# Side-chain preferences of a minibinder against a Niallia taxi integrase

A tyrosine near the C-terminal end of the target sequence stands out in this binding site, because all three helices of the starting binder rest against it. The target is a site-specific integrase from Niallia taxi, possibly a single domain of it, and the binder is a 63-residue miniprotein.

Target sequence: MDNYWELTKELPNKINQEIVSEFLFSLKVAKRSKGTIIAYRRFLEIFFGEMKQPCTTITSDEVLGWFKKEDVHSSEAYFKLRLNIISSFYKFCIQEEHVNINPIKSRWFPRLPQSLPKYLEKEDIAKIRRYSEITSLRN

Starting binder: SPSEYEVQDALLAGYQQLSDNMSDEEAEEFIALIEILVNPDNSEEVKKSAAKKMIEILEKAMQ

The predicted pose of the binder on its target:
């Protein structure tokens, strides 16, 4: 893998591809962690792989509609992460004068998000391993 | 049994803590595996296999 801040695939809308590439590079320049940039890149590739209109024309209702399909299947922490990624992208777009308004509303974020543990504990590892066991369906 | 949401949260916390200790390829794979875990179209067997791979990545990063 060459550079973790560069897109791994072409996006259907080339204007979006250019702006997302600029955004990811700006995160690298701002010294955001590798893990953050890879997560941001991956989700933006999914979102703008599905949302094919220019990012400058996407409305709040269209973003909310996209998330409504996903809402019942992910934890609040994962939902908040994805909202933060798109909101951060649009803050960049405002700073670069691509748009005037962020379509992500601040009131959409979970109030006092459940804090992720700072460190994995033995109990957390045990939860993951117990979940991951492929068990017989016989009881 | 822990809920899928508890497992998702624990895995995300692990990524936040340990992603700098992963290779770029491992970090990319981890994030792709979360997407499998949250996708309702994937079978429970596929989701459990993804979680197993993810914890293996985390445990390696802890070394």
């Amino acid at each position: 893998m060459d550079n973790y801040w560069e897109l791994t695939k072409e996006l259907p809308n080339k204007i979006n591809q250019e702006i997302v590439s600029e955004f990811l590079f700006s995160l690298k320049v701002a010294k955001r962690s590798k893990g953050t940039i890879i997560a941001y890149r991956r989700f933006l590739e999914i979102f703008f792989g599905e949302m094919k209109q220019p990012c400058t024309t996407i409305t709040s209702d269209e973003v909310l509609g996209w998330f409504k399909k996903e809402d019942v299947h992910s934890s609040e922490a994962y939902f908040k992460l994805r909202l933060n990624i798109i909101s951060s992208f649009y803050k960049f777009c405002i700073q670069e004068e691509h748009v005037n308004i962020n379509p992500i509303k601040s009131r959409w974020f979970p109030r006092l998000p459940q804090s992720l543990p700072k460190y994995l504990e033995k109990e957390d590892i045990a939860k993951i391993r117990r979940y991951s066991e492929i068990t017989s369906l016989r009881n | 049994s822990p809920s899928e949401y508890e497992v998702q949260d624990a895995l995300l916390a692990g990524y936040q803590q340990l992603s700098d200790n992963m290779s770029d390829e491992e970090a990319e794979e981890f994030i792709a595996l979360i997407e499998i875990l949250v996708n309702p179209d994937n079978s429970e067997e596929v989701k459990k296999s993804a979680a197993k791979k993810m914890i293996e990545i985390l445990e390696k990063a802890m070394q």

The tyrosine is target Y131. Binder helix 1 also lies along target residues 72–78 and 116–120, helix 2 faces target R41 and R42, and helix 3 covers target I125, I128 and R129.

All structures are predicted, and each binding verdict is computed from their interfaces rather than measured. Every candidate applies script-chosen mutations to the parent sequence, meaning the best design so far. Mutations always refer to the binder.

## V38G

V38G underperforms in silico and is discarded. The helix 2 valine packs against target S74 and Y78, whereas glycine only grazes H73 and S74. Lost nonpolar contact is a likely cause, and glycine's flexibility may also loosen the helix.

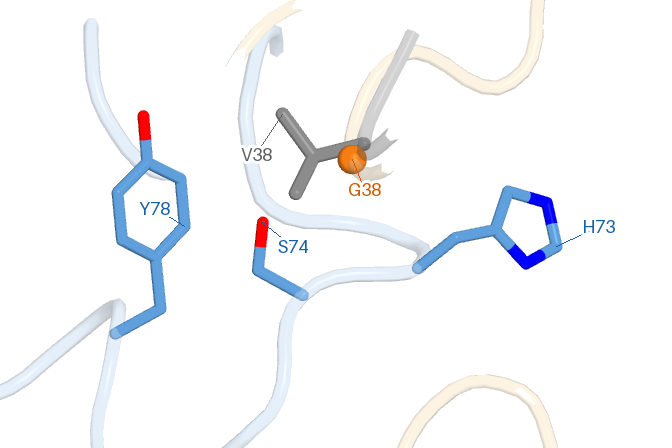
V38G beside target H73, S74 and Y78, with the old side chain gray, the new residue orange and the target blue. Throughout, dashed lines are the polar contacts of just the one model drawn; some don't hold up in repeat predictions, and the text doesn't count them.

## Y5H + L12F + M62A

Y5H + L12F + M62A gives a predicted loss. Binder Y5 hydrogen-bonds to the backbone of target V72 and lies over H73–S75, but histidine holds no stable contact. F12 meets target L81 in place of A77, Y78 and L116, and A62 lets go of target I125. Any of these changes could contribute, and none is kept.

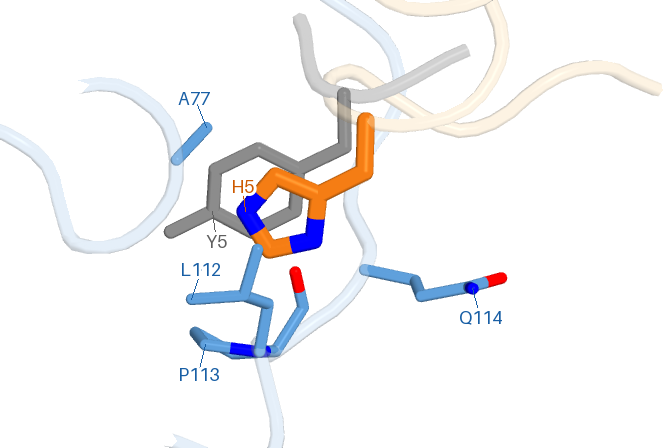
Y5H near target A77, L112, P113 and Q114, with the old binder superposed on the new pose.

## P2F + V7T + L58R

With P2F + V7T + L58R, the modelled interaction gets much weaker. In the parent sequence, which is retained, P2 rests on target K127 and R130, V7 on Y131, and L58 only marginally on L120. The candidate cannot be placed reliably on the target, so its contacts offer no explanation.

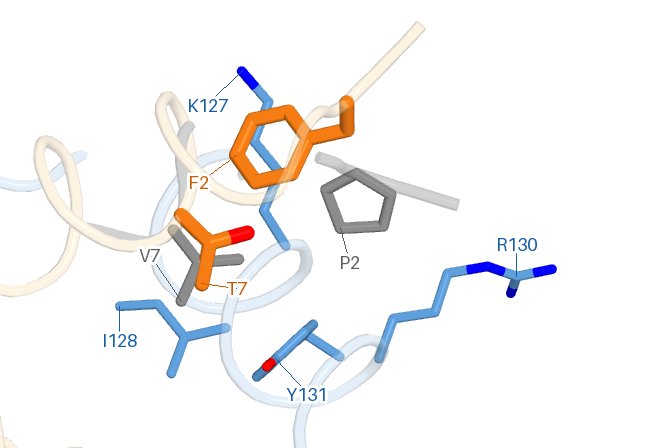
P2F + V7T overlaid on the earlier pose, near target K127, I128, R130 and Y131.

## K48Q

K48Q leaves the prediction essentially unchanged and is not adopted. Like lysine, glutamine hydrogen-bonds to the backbone of target Y131 and lies against Y131 and S132. An added bond to the target E133 backbone brings no evident benefit, while binder L12 loses target A77. The positive charge at this helix 3 position appears dispensable.

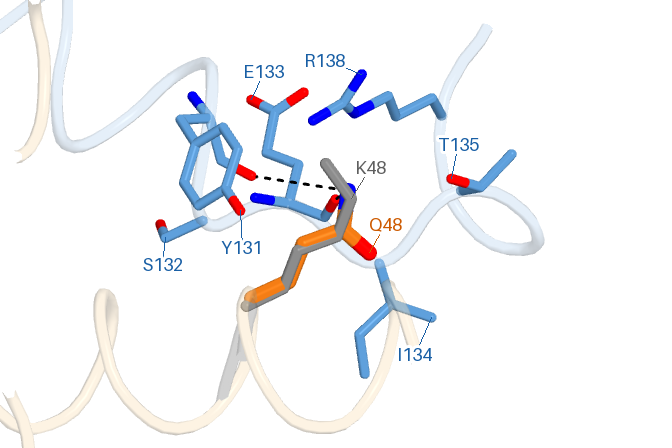
K48Q alongside target Y131, S132, E133 and I134.

## A13V

A13V yields a predicted gain and enters the parent sequence. Alanine in helix 1 reaches only target P117, while valine also engages L116, Y119 and L120. Its branched nonpolar side chain probably fills space that alanine leaves empty against this largely hydrophobic loop.

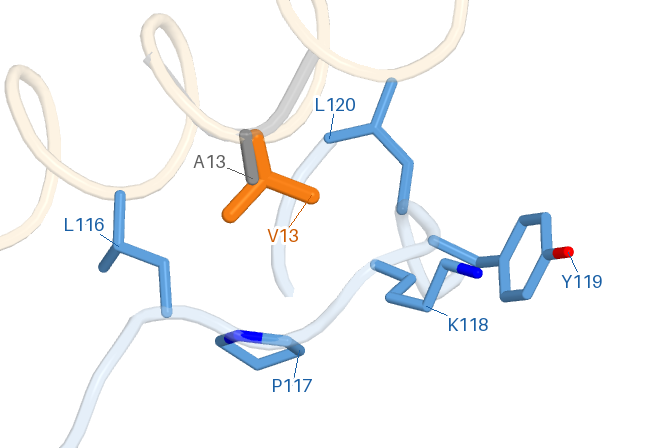
A13V beside target residues L116 to L120.

## E4L + I31M + I55L

E4L + I31M + I55L outperforms the parent sequence in silico, and all three mutations are carried forward. L4 stays on target Y131 and M31 on target A39 and R42, while position 55 shifts from target I125 and I128 to I128 and R129.

Elsewhere, binder Q8 and E44 gain hydrogen bonds to target S75 and Y131, respectively, and binder E28 gains a salt bridge to target R42. The binder may be better seated overall, although no single mutation can take the credit.

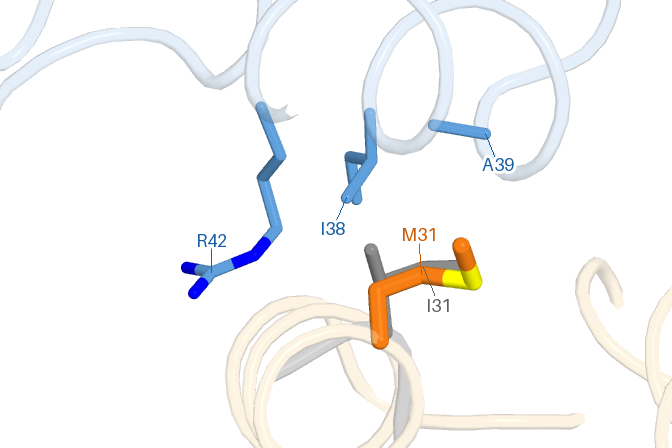
I31M next to target I38, A39 and R42.

## Q8M + K48Q + A51T

The predicted effect of Q8M + K48Q + A51T is neutral, so the parent sequence stands. M8 gives up glutamine's hydrogen bonds to target H73 and S75 but reaches Y78. Q48 bonds to target T135 and the Y131 backbone, and T51 adds packing with target I128 and S132. Gains and losses may offset each other.

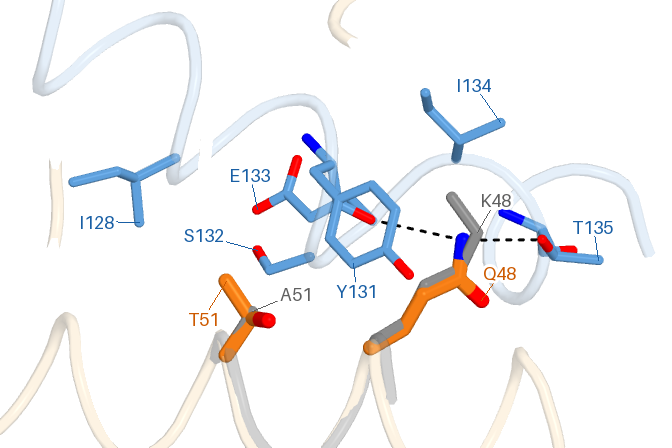
K48Q + A51T near target I128, Y131, S132 and T135.

## V7E + L12M + E44Q

V7E + L12M + E44Q brings a large predicted loss and is dropped. Positions 7 and 44 both leave target Y131, E7 for target S132 and Q44 for target S136 and R138. M12 keeps only target Y78. Binder L4 also loses Y131, and binder P2 loses target K127 and R130, suggesting that the start of helix 1 is dislodged.

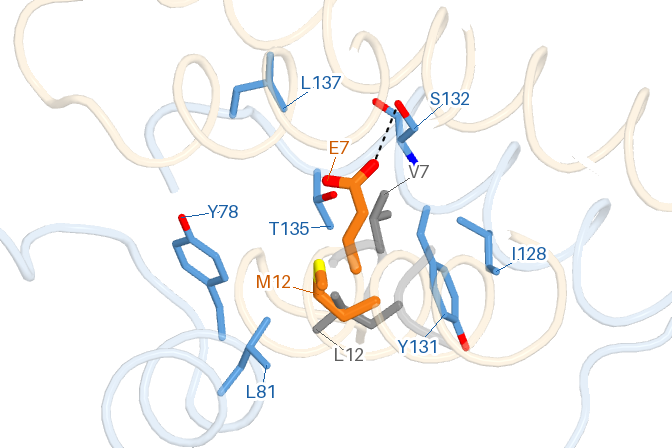
V7E + L12M with target Y78, L81, Y131 and S132.

## M22Q + S23D + A32Q

By the model, M22Q + S23D + A32Q is far less likely to bind, and it is set aside. In the parent sequence, loop residue M22 hydrogen-bonds through its backbone to target K34, while S23 and A32 merely brush target K34 and R42. These light contacts do not explain the drop, and the candidate has no dependable pose.

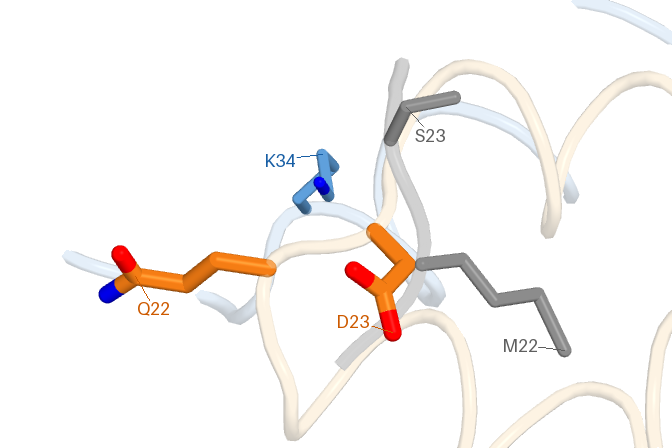
M22Q + S23D superposed on the earlier pose beside target K34.

## A51T

A51T alone makes no appreciable difference in silico and is not retained. Threonine keeps alanine's contact with target Y131 and extends to I128 and S132. Binder Y5 gains a bond to the target V72 backbone as binder V38 loses target S74. The extra bulk on helix 3 seems merely tolerated.

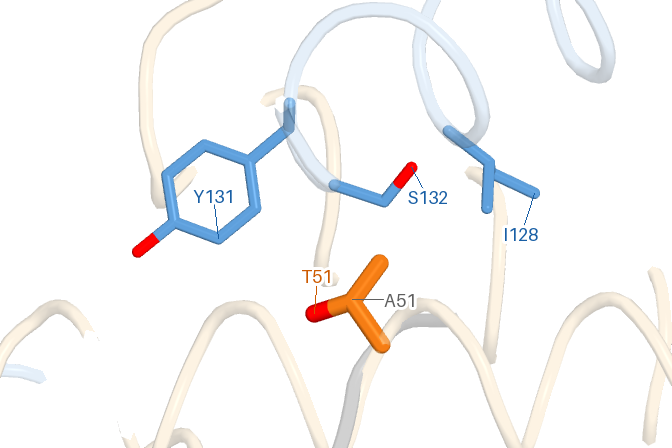
A51T facing target I128, Y131 and S132.

## V13I

With V13I, the modelled interaction holds steady, and valine stays. Isoleucine touches the same target residues, L116, P117, Y119 and L120. Valine apparently already covers this loop, leaving little for another carbon to add.

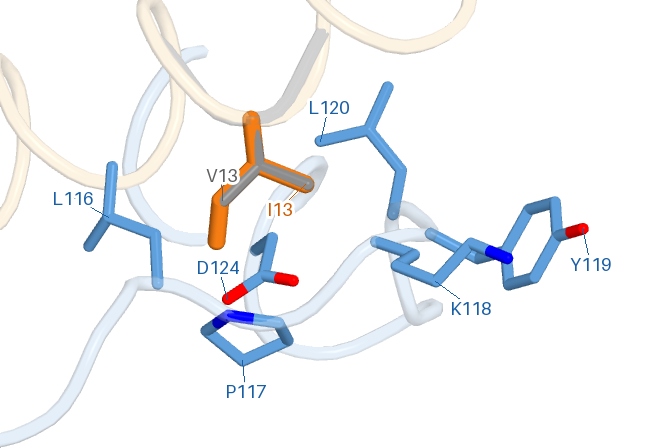
V13I beside target L116 to L120 and D124.

## K47R

K47R produces neither a predicted gain nor a loss and is left out. Lysine in helix 3 hydrogen-bonds to target H73, whereas arginine only skims H73 and Y131. Binder L4 moves from target Y131 to H73. The lysine's bond therefore seems to matter little.

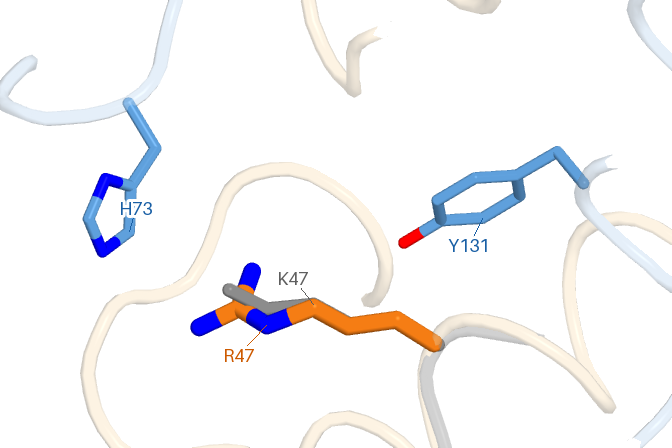
K47R near target H73 and Y131.

## D9N + A10L + E28D

The modelled interaction gets stronger with D9N + A10L + E28D, which becomes the parent sequence. N9 keeps the hydrogen bond to target S75 and adds bonds to E76 and the A77 backbone. An amide can donate hydrogen bonds and avoids aspartate's repulsion near a glutamate. L10 extends alanine's contact with target D124 and I128 to P117, L120 and K127, spanning loop and helix.

D28 preserves the salt bridges to target R41 and R42, although binder E35 loses its bridge to R42. The helix 1 changes are plausible contributors, but no mutation is tested alone.

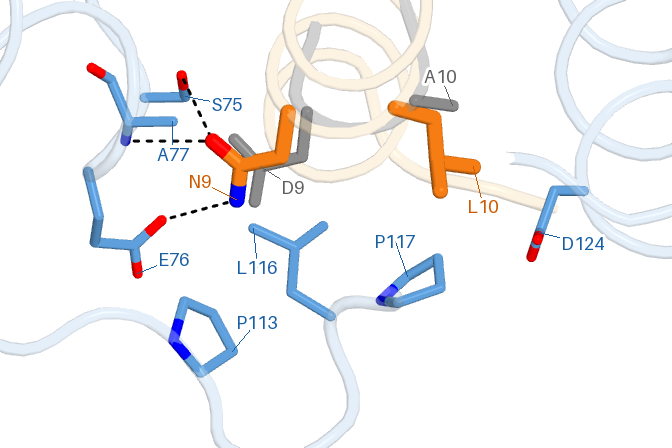
D9N + A10L among target S75, E76, A77, P117 and D124.

## Q8L + D28Q + E35I

Q8L + D28Q + E35I severely underperforms in silico and is rejected. No trustworthy pose emerges. In the parent sequence, Q8 hydrogen-bonds to target H73 and S75, D28 pairs with target R41 and R42, and E35 engages target Y78 and R82. Removing an amide and both negative charges plausibly strips these polar groups of their partners.

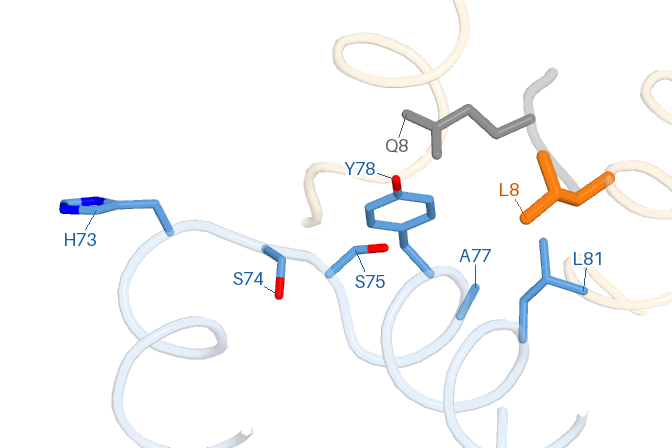
Q8L near target H73, S74, S75 and Y78.

## L4N

L4N performs on a par with the parent sequence in silico, so leucine remains. Asparagine still lies against target Y131 and adds a hydrogen bond to it. Tyrosine offers both a ring and a hydroxyl, which may be why either side chain suits.

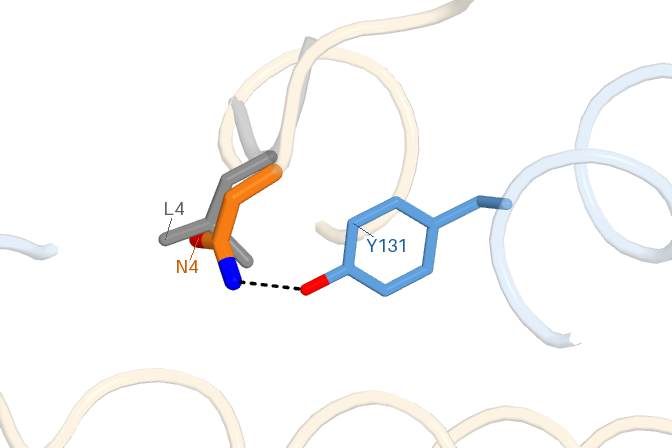
L4N beside target Y131.

## L4H + G14A + K48R

For L4H + G14A + K48R, the predicted effect is negative, and nothing is kept. H4 largely withdraws from target Y131, and R48 lacks lysine's bond to that residue's backbone. A14 settles on target L120 as binder L10 loses it, and binder N9 loses its bond to target E76. The cost may be spread across these sites.

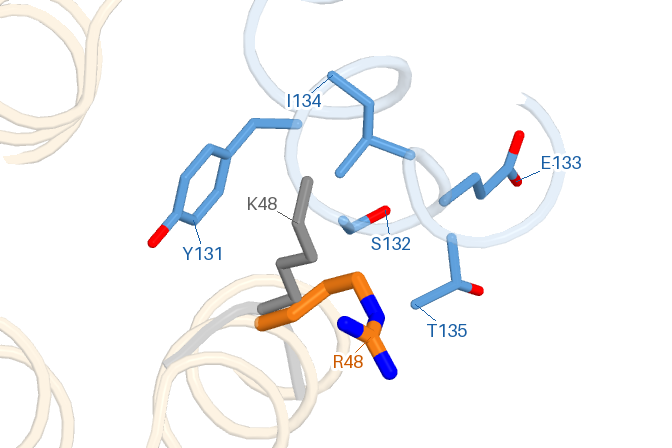
K48R alongside target Y131 to T135.

## E6N + N9Y + D28E

E6N + N9Y + D28E makes binding less likely, by the model, and is discarded. N6 forfeits the salt bridge to target K127. Y9 lies on target A77, L116 and P117 without asparagine's hydrogen bonds. Since E28 still pairs with target R41 and R42, the polar losses on helix 1 are the likelier explanation.

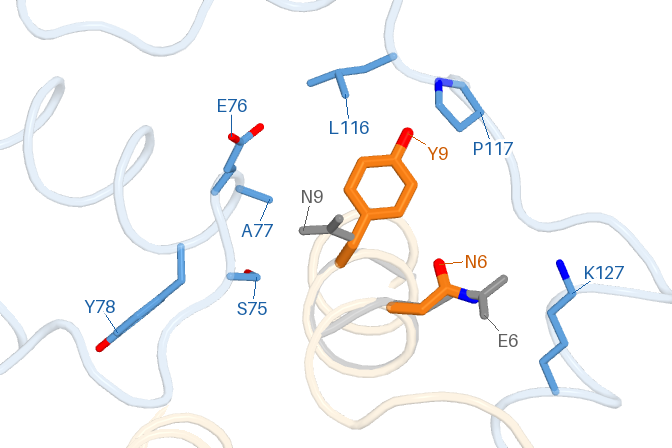
E6N + N9Y near target S75, E76, A77, L116 and K127.

## S23F + V38Y + K48R

A steep predicted loss follows S23F + V38Y + K48R, so the parent sequence is unchanged. F23 stays at the fringe of target K34, and R48 keeps lysine's contacts. Y38 hydrogen-bonds to target S75, while binder Q8 loses bonds to target H73 and S75, and binder N9 its bond to target E76. The bulky tyrosine may disturb this network, though its effect is not isolated.

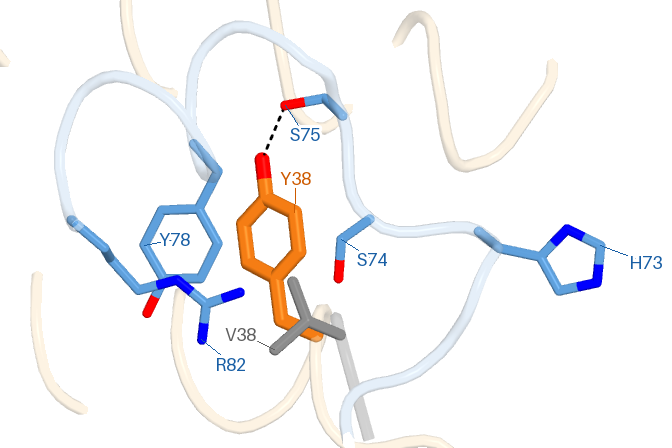
V38Y among target H73, S74, S75, Y78 and R82.

## L10F + L11I + E59D

L10F + L11I + E59D has a strongly negative predicted effect and is not adopted. In the parent sequence, L10 sits between the target's loop and helix, L11 rests on target I128, and E59 pairs with target R129. Crowding by phenylalanine or aspartate's shorter reach could be responsible, but the candidate's placement is too uncertain to tell.

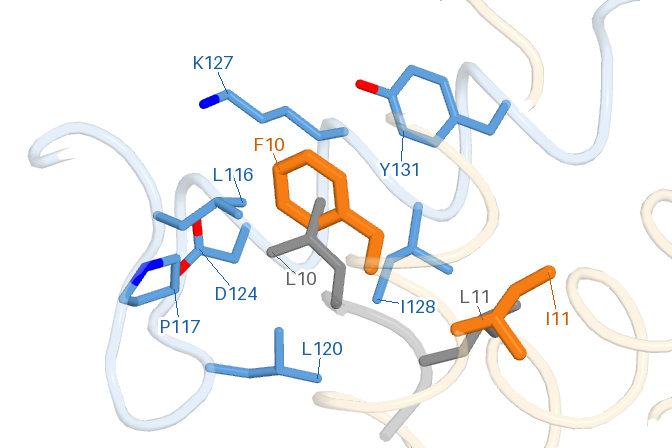
L10F + L11I near target P117, L120, D124, K127 and I128.

## E4L + D9N + A10L + A13V + E28D + I31M + I55L

The best design combines A13V, E4L + I31M + I55L and D9N + A10L + E28D. It far outperforms the starting binder in silico, and its interface is predicted with confidence.

Final binder: SPSLYEVQNLLLVGYQQLSDNMSDEEADEFMALIEILVNPDNSEEVKKSAAKKMLEILEKAMQ

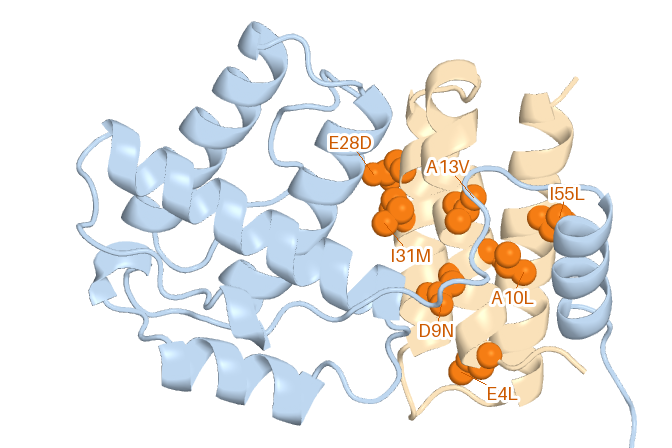
The final complex, with the target pale blue, the binder pale orange and side chains that differ from the start as orange spheres.

Against this target, the predictions favor medium-sized aliphatic side chains on helix 1, facing target L116–L120 and I128. Valine or isoleucine at binder position 13 has the most direct support, while leucine at 10 is supported as part of a group. Toward target H73–Y78, they favor hydrogen-bonding amides at 8 and 9, leucine at 12 and a compact valine at 38. Acidic residues at 6, 28, 35 and 59 complement the target's lysine and arginines.

Target Y131 is best kept surrounded, as it is by binder positions 2, 4, 7, 44, 48 and 51. Positions 4, 48 and 51 accept asparagine, glutamine and threonine, respectively, but their extra contacts bring no predicted gain. The predictions disfavor glycine at 38 and, less certainly because the evidence comes from combined mutations, aromatic residues at 9, 10, 12 or 38, a polar residue at 7, and removal of the negative charges at 28 and 35.